The target is a Phage-Barnase-EndoU-ColicinE5/D-RelE like nuclease 3 domain-containing protein from the Microgenomates group.

Target sequence: MSDIKALKQQQEAFYKSIVSVYCPILTDTVYFTSEGFNHLLYKSHNRPRSINERYMKLMCLNHVVKVVKDCTVVSETRKIRKKVKGVWKDGIHYELVSEVSRGNKIRVIVEKIGTGKHKFLSIMRHDRKKKTKKRP

Starting nanobody, numbered sequentially along the chain: QVQLQESGGGSVQAGGSLRLSCVASGSISSINNMDWYRQAPGKQRELVAGILSSGSTVYGDFVKGRFTISRDNAKNTVYLQMDSLKPEDTAVYYCAAWRKISPGIAEQYWGHGTQVTVSS

Folding the sequences together gives this model.
């Protein structure tokens, strides 16, 4: 019987202990808010990710401080539009990729909306199998 | 530093059973999770099962009650009991562990893997 709830509690405590990390490649601090944690569990609105996907993202989270501190390249920058409290704002997604161990690359997405702070958005294994797939 | 050594792999007929073992050694007092992953040729590595230090377990969706993860804390060993094996379970099975270093910082360790082959 799977107990994803216990894993969530463990990894949420880990996440809350981070608060923020200075990111040299962005020359700024990245903040870790509840929105970023919830994004690891849900694709959109109230659509939870599969158990495998949640487990993988929650465990990848253990790499997040290392990637944000050690990343030497922003592999991709994307302009986005996001509705925040009913208002559309311009934003940027930064893709930070770091090889955390031999053959194991981790991708962190950092979001900056308007003049707001850099915030952690997501983490995943960096899979070379897919390039650009979807456009809004 | 943590070292992980898998054992118990091998060949078995479909419907058979195998029990994998993974022994952890080194700086093991701060290990959080110990996990089993598998990787078949040409496929991505996928979660089979994980066990927390609390004893709580998580299973990959494909397991469907066929596998059981367990932990012997006295021996620093995690087991994977694999029953009702199918040819699609053929893969290299890897043990992994996470060690908490400090607040917000963890390290991951991998074993070398053990081959499981299931014949029809």
């Amino acid at each position: 019987m799977s107990d994803i709830k216990a894993l969530k509690q463990q990894q949420e405590a880990f996440y809350k202990s981070i608060v923020s990390v200075y990111c040299p490649i962005l020359t700024d601090t990245v903040y870790f808010t509840s929105e970023g944690f919830n994004h690891l569990l849900y694709k959109s609105h109230n659509r939870p990710r599969s158990i495998n996907e949640r487990y993988m993202k929650l465990m990848c989270l253990n790499h997040v401080v290392k990637v944000v501190k050690d990343c030497t390249v922003v592999s991709e920058t994307r302009k986005i539009r996001k509705k925040v409290k009913g208002v559309w704002k311009d934003g940027i997604h930064y893709e930070l990729v770091s090889e955390v161990s031999r053959g194991n690359k981790i991708r962190v997405i950092v979001e900056k909306i308007g003049t707001g702070k850099h915030k952690f958005l997501s983490i995943m294994r960096h899979d070379r199998k897919k390039k650009t797939k979807k456009r809004p | 530093q943590v070292q992980l050594q898998e054992s118990g792999g091998g060949s078995v007929q479909a419907g058979g059973s195998l029990r994998l073992s993974c022994v952890a050694s080194g700086s093991i007092s701060s290990i959080n999770n110990m996990d089993w992953y598998r990787q078949a040729p040409g496929k991505q590595r996928e979660l089979v099962a994980g066990i927390l230090s609390s004893g709580s377990t998580v299973y990959g969706d494909f397991v469907k009650g066929r596998f059981t993860i367990s932990r012997d804390n006295a021996k620093n060993t995690v087991y994977l009991q694999m029953d009702s094996l199918k040819p699609e379970d053929t893969a290299v099975y890897y043990c992994a562990a996470w060690r908490k270093i400090s607040p917000g910082i963890a390290e991951q360790y991998w074993g070398h893997g053990t081959q499981v082959t299931v014949s029809s």

All structures and binding effects here are computational predictions, not experimental measurements.

The first candidate is Asn32Glu, in CDR1, and no effect on affinity is expected. Asparagine only grazes the target's Gln10, whereas the longer glutamate packs against it and forms a hydrogen bond. Gains and losses elsewhere accompany this, and the starting design remains the parent.

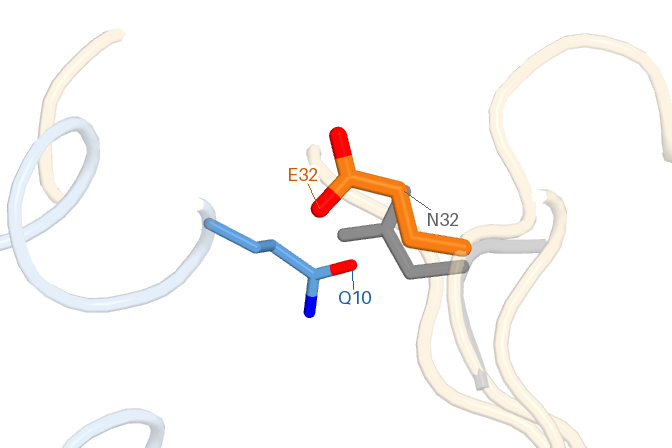
Asn32Glu beside target Gln10, with the old side chain gray, the new one orange and target residues blue. Here and below, any dashes link polar atoms that lie close in one sampled model; a bond that most other predictions lack is treated as absent in the text.

When Asn33Met/Ser56Phe is introduced, the modelled complex is weaker. Asn33 hydrogen-bonds to the target's Gln10 and Tyr55, and Ser56 in CDR2 to its Asp3. The replacements offer only packing, methionine against target Gln11 and Met59, phenylalanine against Asp3, Ile4 and Tyr55. The pose shifts, and the extra nonpolar surface apparently cannot repay the lost bonds.

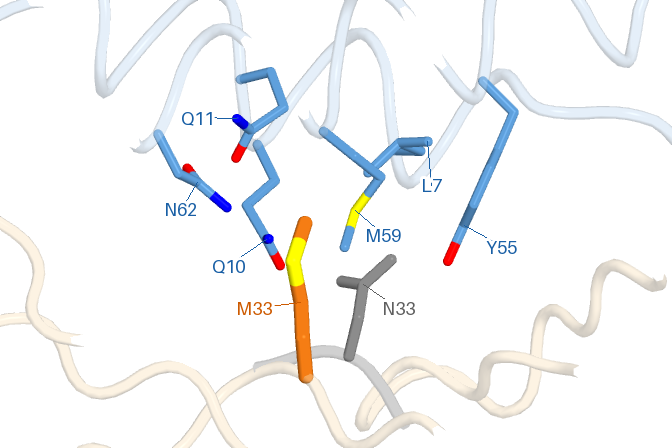
Asn33Met among target Leu7, Gln10, Gln11, Tyr55, Met59 and Asn62.

Asn33Thr/Leu52Thr appears highly detrimental to predicted binding. No reliable pose emerges. Threonine may be too short both to make Asn33's hydrogen bonds and to cover the target's helical Ala6 and Leu7 as CDR2's Leu52 does, but the two effects cannot be separated.

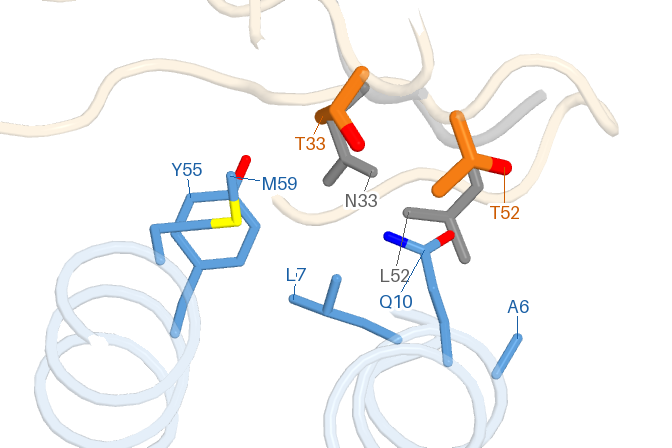
Asn33Thr/Leu52Thr with target Ala6, Leu7, Gln10, Tyr55 and Met59.

Lys100Arg, within CDR3, favors predicted binding. Lysine has no persistent partner, while arginine packs against the target's Phe14, and the binder's Ile105 picks up target Val65. The charge is unchanged, so the flat guanidinium, well suited to an aromatic ring, is the likely advantage. This becomes the parent.

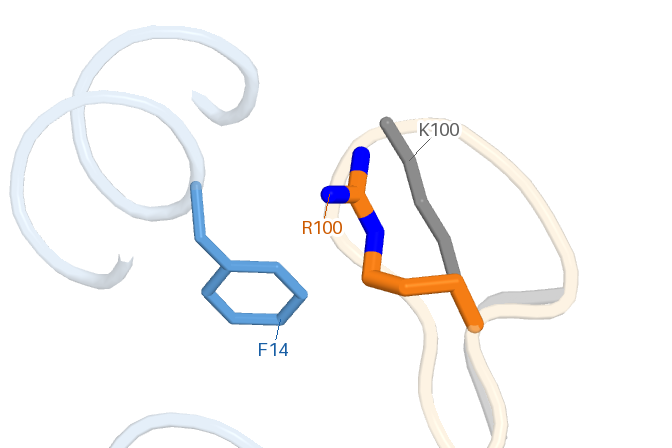
Lys100Arg beside target Phe14.

The computed effect of Trp98Asn on affinity is severely detrimental. This CDR3 tryptophan spans the target's helical Met59, Asn62 and His63, and asparagine reaches only Met59. The binder's Arg100 also leaves Phe14, and its Asn33 and Leu52 leave Gln10, suggesting that the large ring helps seat all three loops.

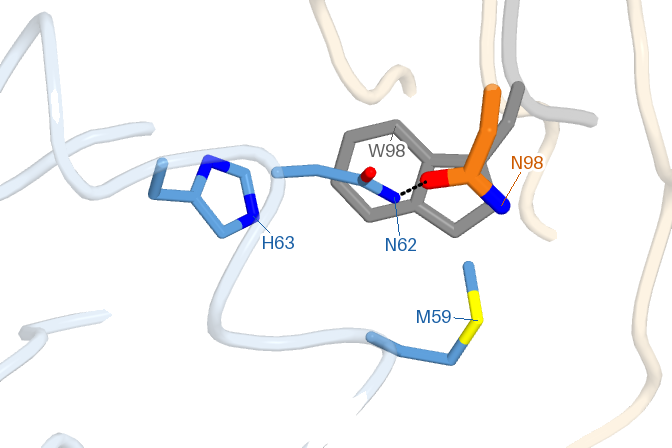
Trp98Asn against target Met59, Asn62 and His63.

With Leu52Phe/Gly104Ile, the predicted complex is much weaker. Phenylalanine keeps target Leu7 but exchanges Ala6 and Gln10 for Tyr55. In CDR3, Gly104's backbone hydrogen bond to target Ser17 gives way to glancing contacts from isoleucine. Either a poorly fitting ring or a branched residue constraining the loop could be responsible.

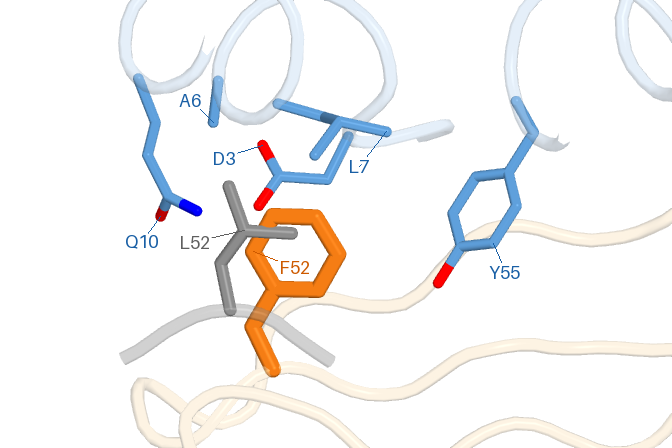
Leu52Phe among target Asp3, Ala6, Leu7, Gln10 and Tyr55.

Arg100Ser/Ala106Ser appears very damaging to modelled binding. Both original CDR3 residues rest on the target's Phe14, and neither serine does. Ser106 gains a backbone hydrogen bond with target Asn62, but that seems a poor exchange for covering the aromatic ring.

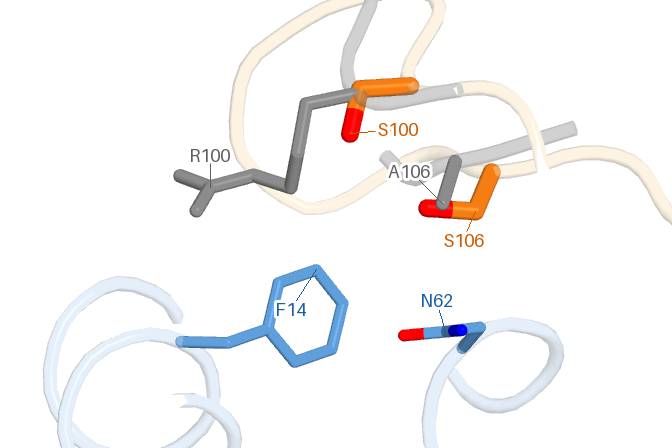
Arg100Ser/Ala106Ser near target Phe14 and Asn62.

Tyr59His/Arg100Pro strongly disfavors binding in the model. CDR2's Tyr59 makes a backbone hydrogen bond to target Ser2 and Arg100 lies on Phe14, but neither replacement holds any contact. The pose moves, and CDR2 loses its hydrogen bonds to target Asp3. Proline may also distort CDR3.

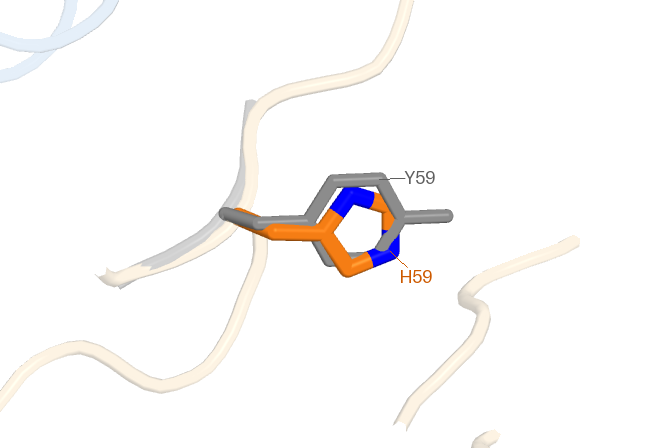
Tyr59His, with the old binder laid onto the new pose and no target residue near enough to draw.

For Ser53Gly/Thr57Ala, the expected effect on affinity is beneficial. The contacts do not explain it. Binder position 53 has no stable partner either way, and alanine keeps the backbone pairing with target Asp3 while giving up threonine's hydrogen bond to the Met1 backbone. Smaller residues may let CDR2 settle more comfortably. Both substitutions enter the parent.

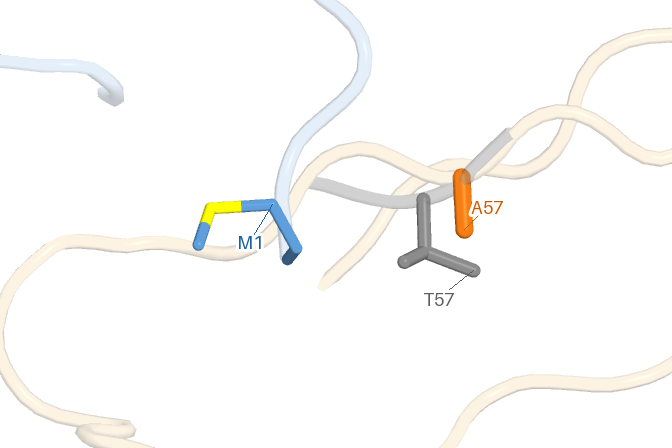
Thr57Ala beside target Met1.

When Ser56Ala/Trp98Phe is introduced, the computed complex is weaker. Alanine still touches target Asp3 but lacks the hydroxyl that bonded to it. Phenylalanine retains all three of tryptophan's partners, Met59, Asn62 and His63, though the binder's Asn33 loses its bond to Gln10. The missing hydroxyl, the smaller ring or both could account for the decline.

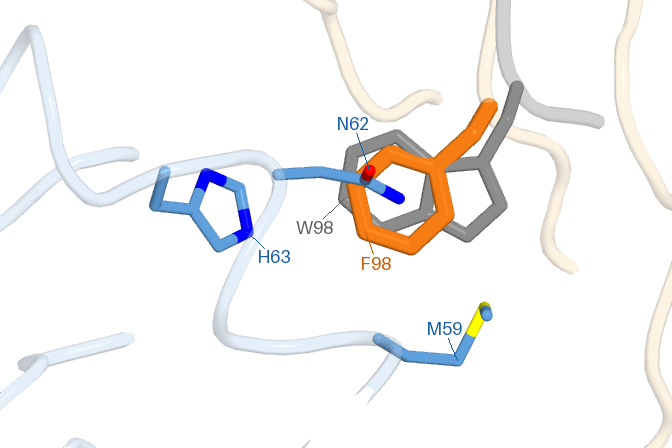
Trp98Phe against target Met59, Asn62 and His63.

Leu52Arg/Ala57Ile appears severely detrimental to predicted binding. The model finds no dependable placement. Arginine puts a charge where leucine covered the target's Ala6 and Leu7, and isoleucine adds bulk at the backbone pairing with Asp3. Either is a plausible cause.

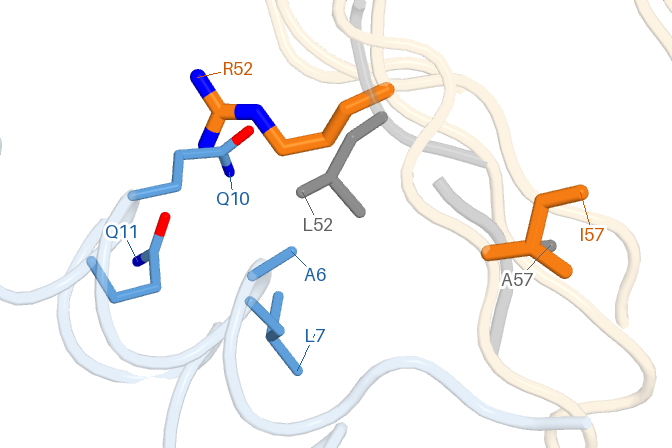
Leu52Arg/Ala57Ile laid onto the parent's pose, with target Ala6, Leu7, Gln10 and Gln11.

Pro103Leu, within CDR3, strongly disfavors predicted binding. Both residues merely brush target Ser17, so the damage looks indirect. The binder's Gly104 loses its bond to Ser17, Ile105 leaves Val65, and Ala106 leaves Phe14. Proline probably holds the loop in the shape its neighbors need.

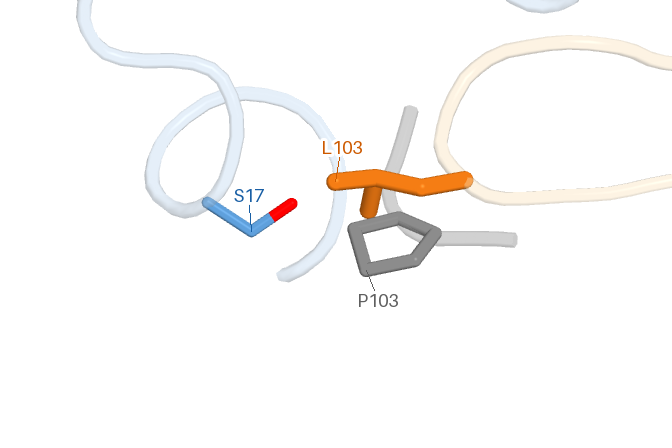
Pro103Leu beside target Ser17.

The modelled effect of Tyr59Arg/Pro103Leu on affinity is highly detrimental. Arginine preserves the backbone bond to target Ser2 but loses tyrosine's packing on Met1, and the binder's Ser56 releases Asp3. Leu103 now packs against target Ser17, to no avail. Since Pro103Leu is so costly alone, this says little about arginine.

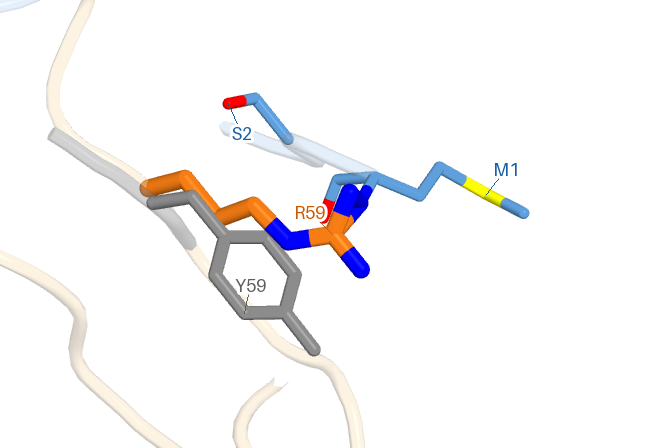
Tyr59Arg near target Met1 and Ser2.

With Ala57Thr/Ala106Leu, the predicted complex is about as tight as the parent's. The pose shifts. Leu106 keeps target Asn62, leaves Phe14, and makes backbone hydrogen bonds to the target's His63 and Asn104. Meanwhile Thr57 loses the backbone pairing with target Asp3, and Leu52 slips off Ala6 and Gln10. Gains in CDR3 may be cancelling losses in CDR2, and the parent stands.

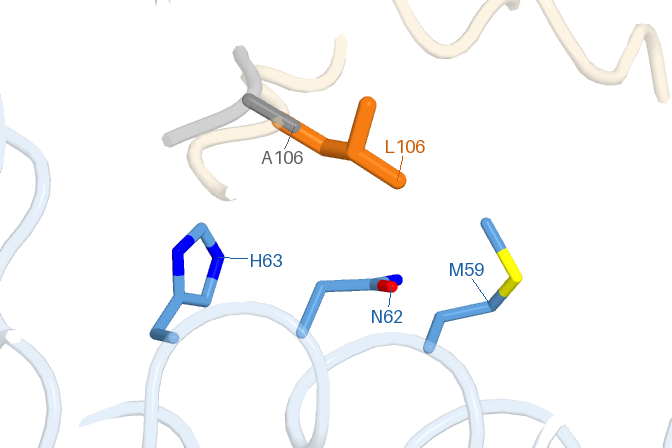
Ala106Leu with target Met59, Asn62 and His63, the old binder laid onto the new pose.

Asn32Glu/Ala106Leu appears beneficial to computed binding. Glu32 gives up asparagine's faint touch on target Gln10, while Leu106 again packs on Asn62 and bonds through its backbone to His63. In the shifted pose, the binder's Arg100 hydrogen-bonds to Asn62, Trp98 reaches Met56, and the backbone of framework Leu47 bonds to Asn52. These gains seem to outweigh lost contacts with target Gln10 and Asp3. Leucine is the tempting explanation, but it is never tried alone. Both substitutions are carried forward.

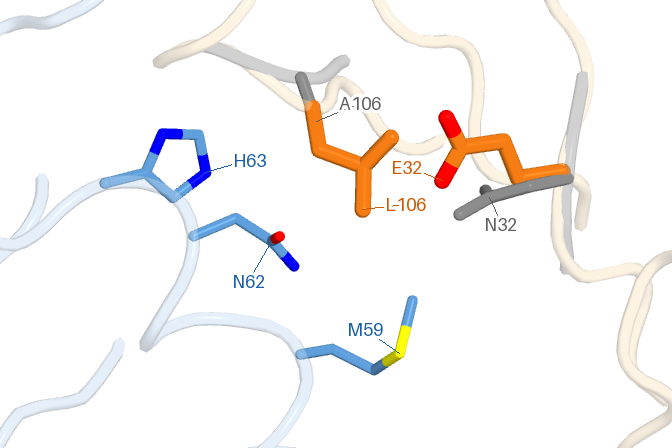
Asn32Glu/Ala106Leu with target Met59, Asn62 and His63, the old binder laid onto the new pose.

Ser56Tyr, within CDR2, strongly disfavors modelled binding. By now serine only skims target Ala6, yet tyrosine leaves no credible pose. There is probably too little room for a ring beside the target's N-terminus, which also fits the earlier Phe56 candidate.

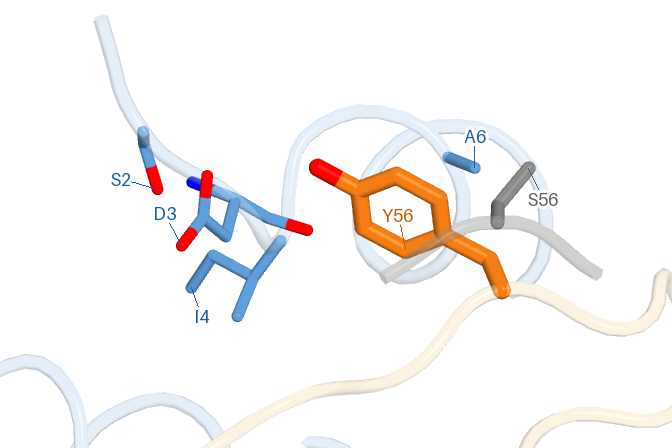
Ser56Tyr near target Ser2, Asp3, Ile4 and Ala6.

The best design carries Asn32Glu/Ser53Gly/Thr57Ala/Lys100Arg/Ala106Leu. It is predicted to bind far better than the starting nanobody, with a confidently modelled interface.

Final sequence: QVQLQESGGGSVQAGGSLRLSCVASGSISSIENMDWYRQAPGKQRELVAGILGSGSAVYGDFVKGRFTISRDNAKNTVYLQMDSLKPEDTAVYYCAAWRRISPGILEQYWGHGTQVTVSS

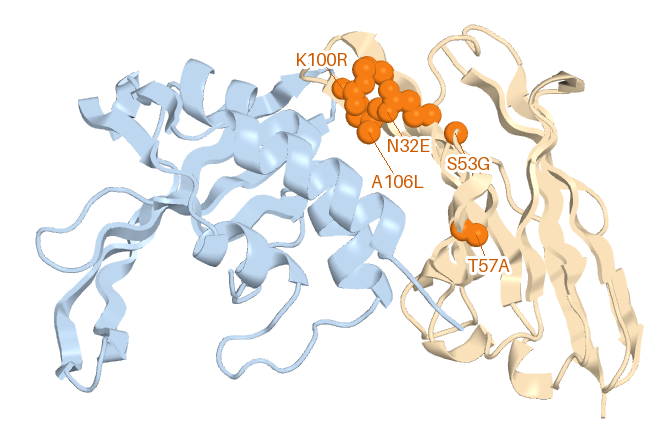
The final complex, target pale blue and binder pale orange, with side chains changed from the start as orange spheres.

Against this target, the predictions favor nonpolar cover for its helices, edged with hydrogen bonds. The binder needs a large aromatic at 98, with tryptophan on target Met56 and Met59, and its polar Asn33 and Asp35 bond to target Tyr55. Leu47, Leu52 and Val58 supply aliphatic packing, with Leu52 on target Ala6 and Leu7, and Tyr59 rests on Ser2. In CDR3, arginine is preferred at 100, where it finally bonds to target Asn62. The backbones of Gly104 and Leu106 engage target His63, Ile105 packs on His63, Lys66 and Val100, and Glu107 and Gln108 bond to Ser101 and Arg125.

The predictions also favor small residues at binder positions 53, 56 and 57. The clearest things to avoid are a small polar residue at 98, leucine in place of Pro103 and an aromatic at 56. Replacing Asn33, Leu52 or Tyr59 also fares badly, although that evidence comes only from paired substitutions.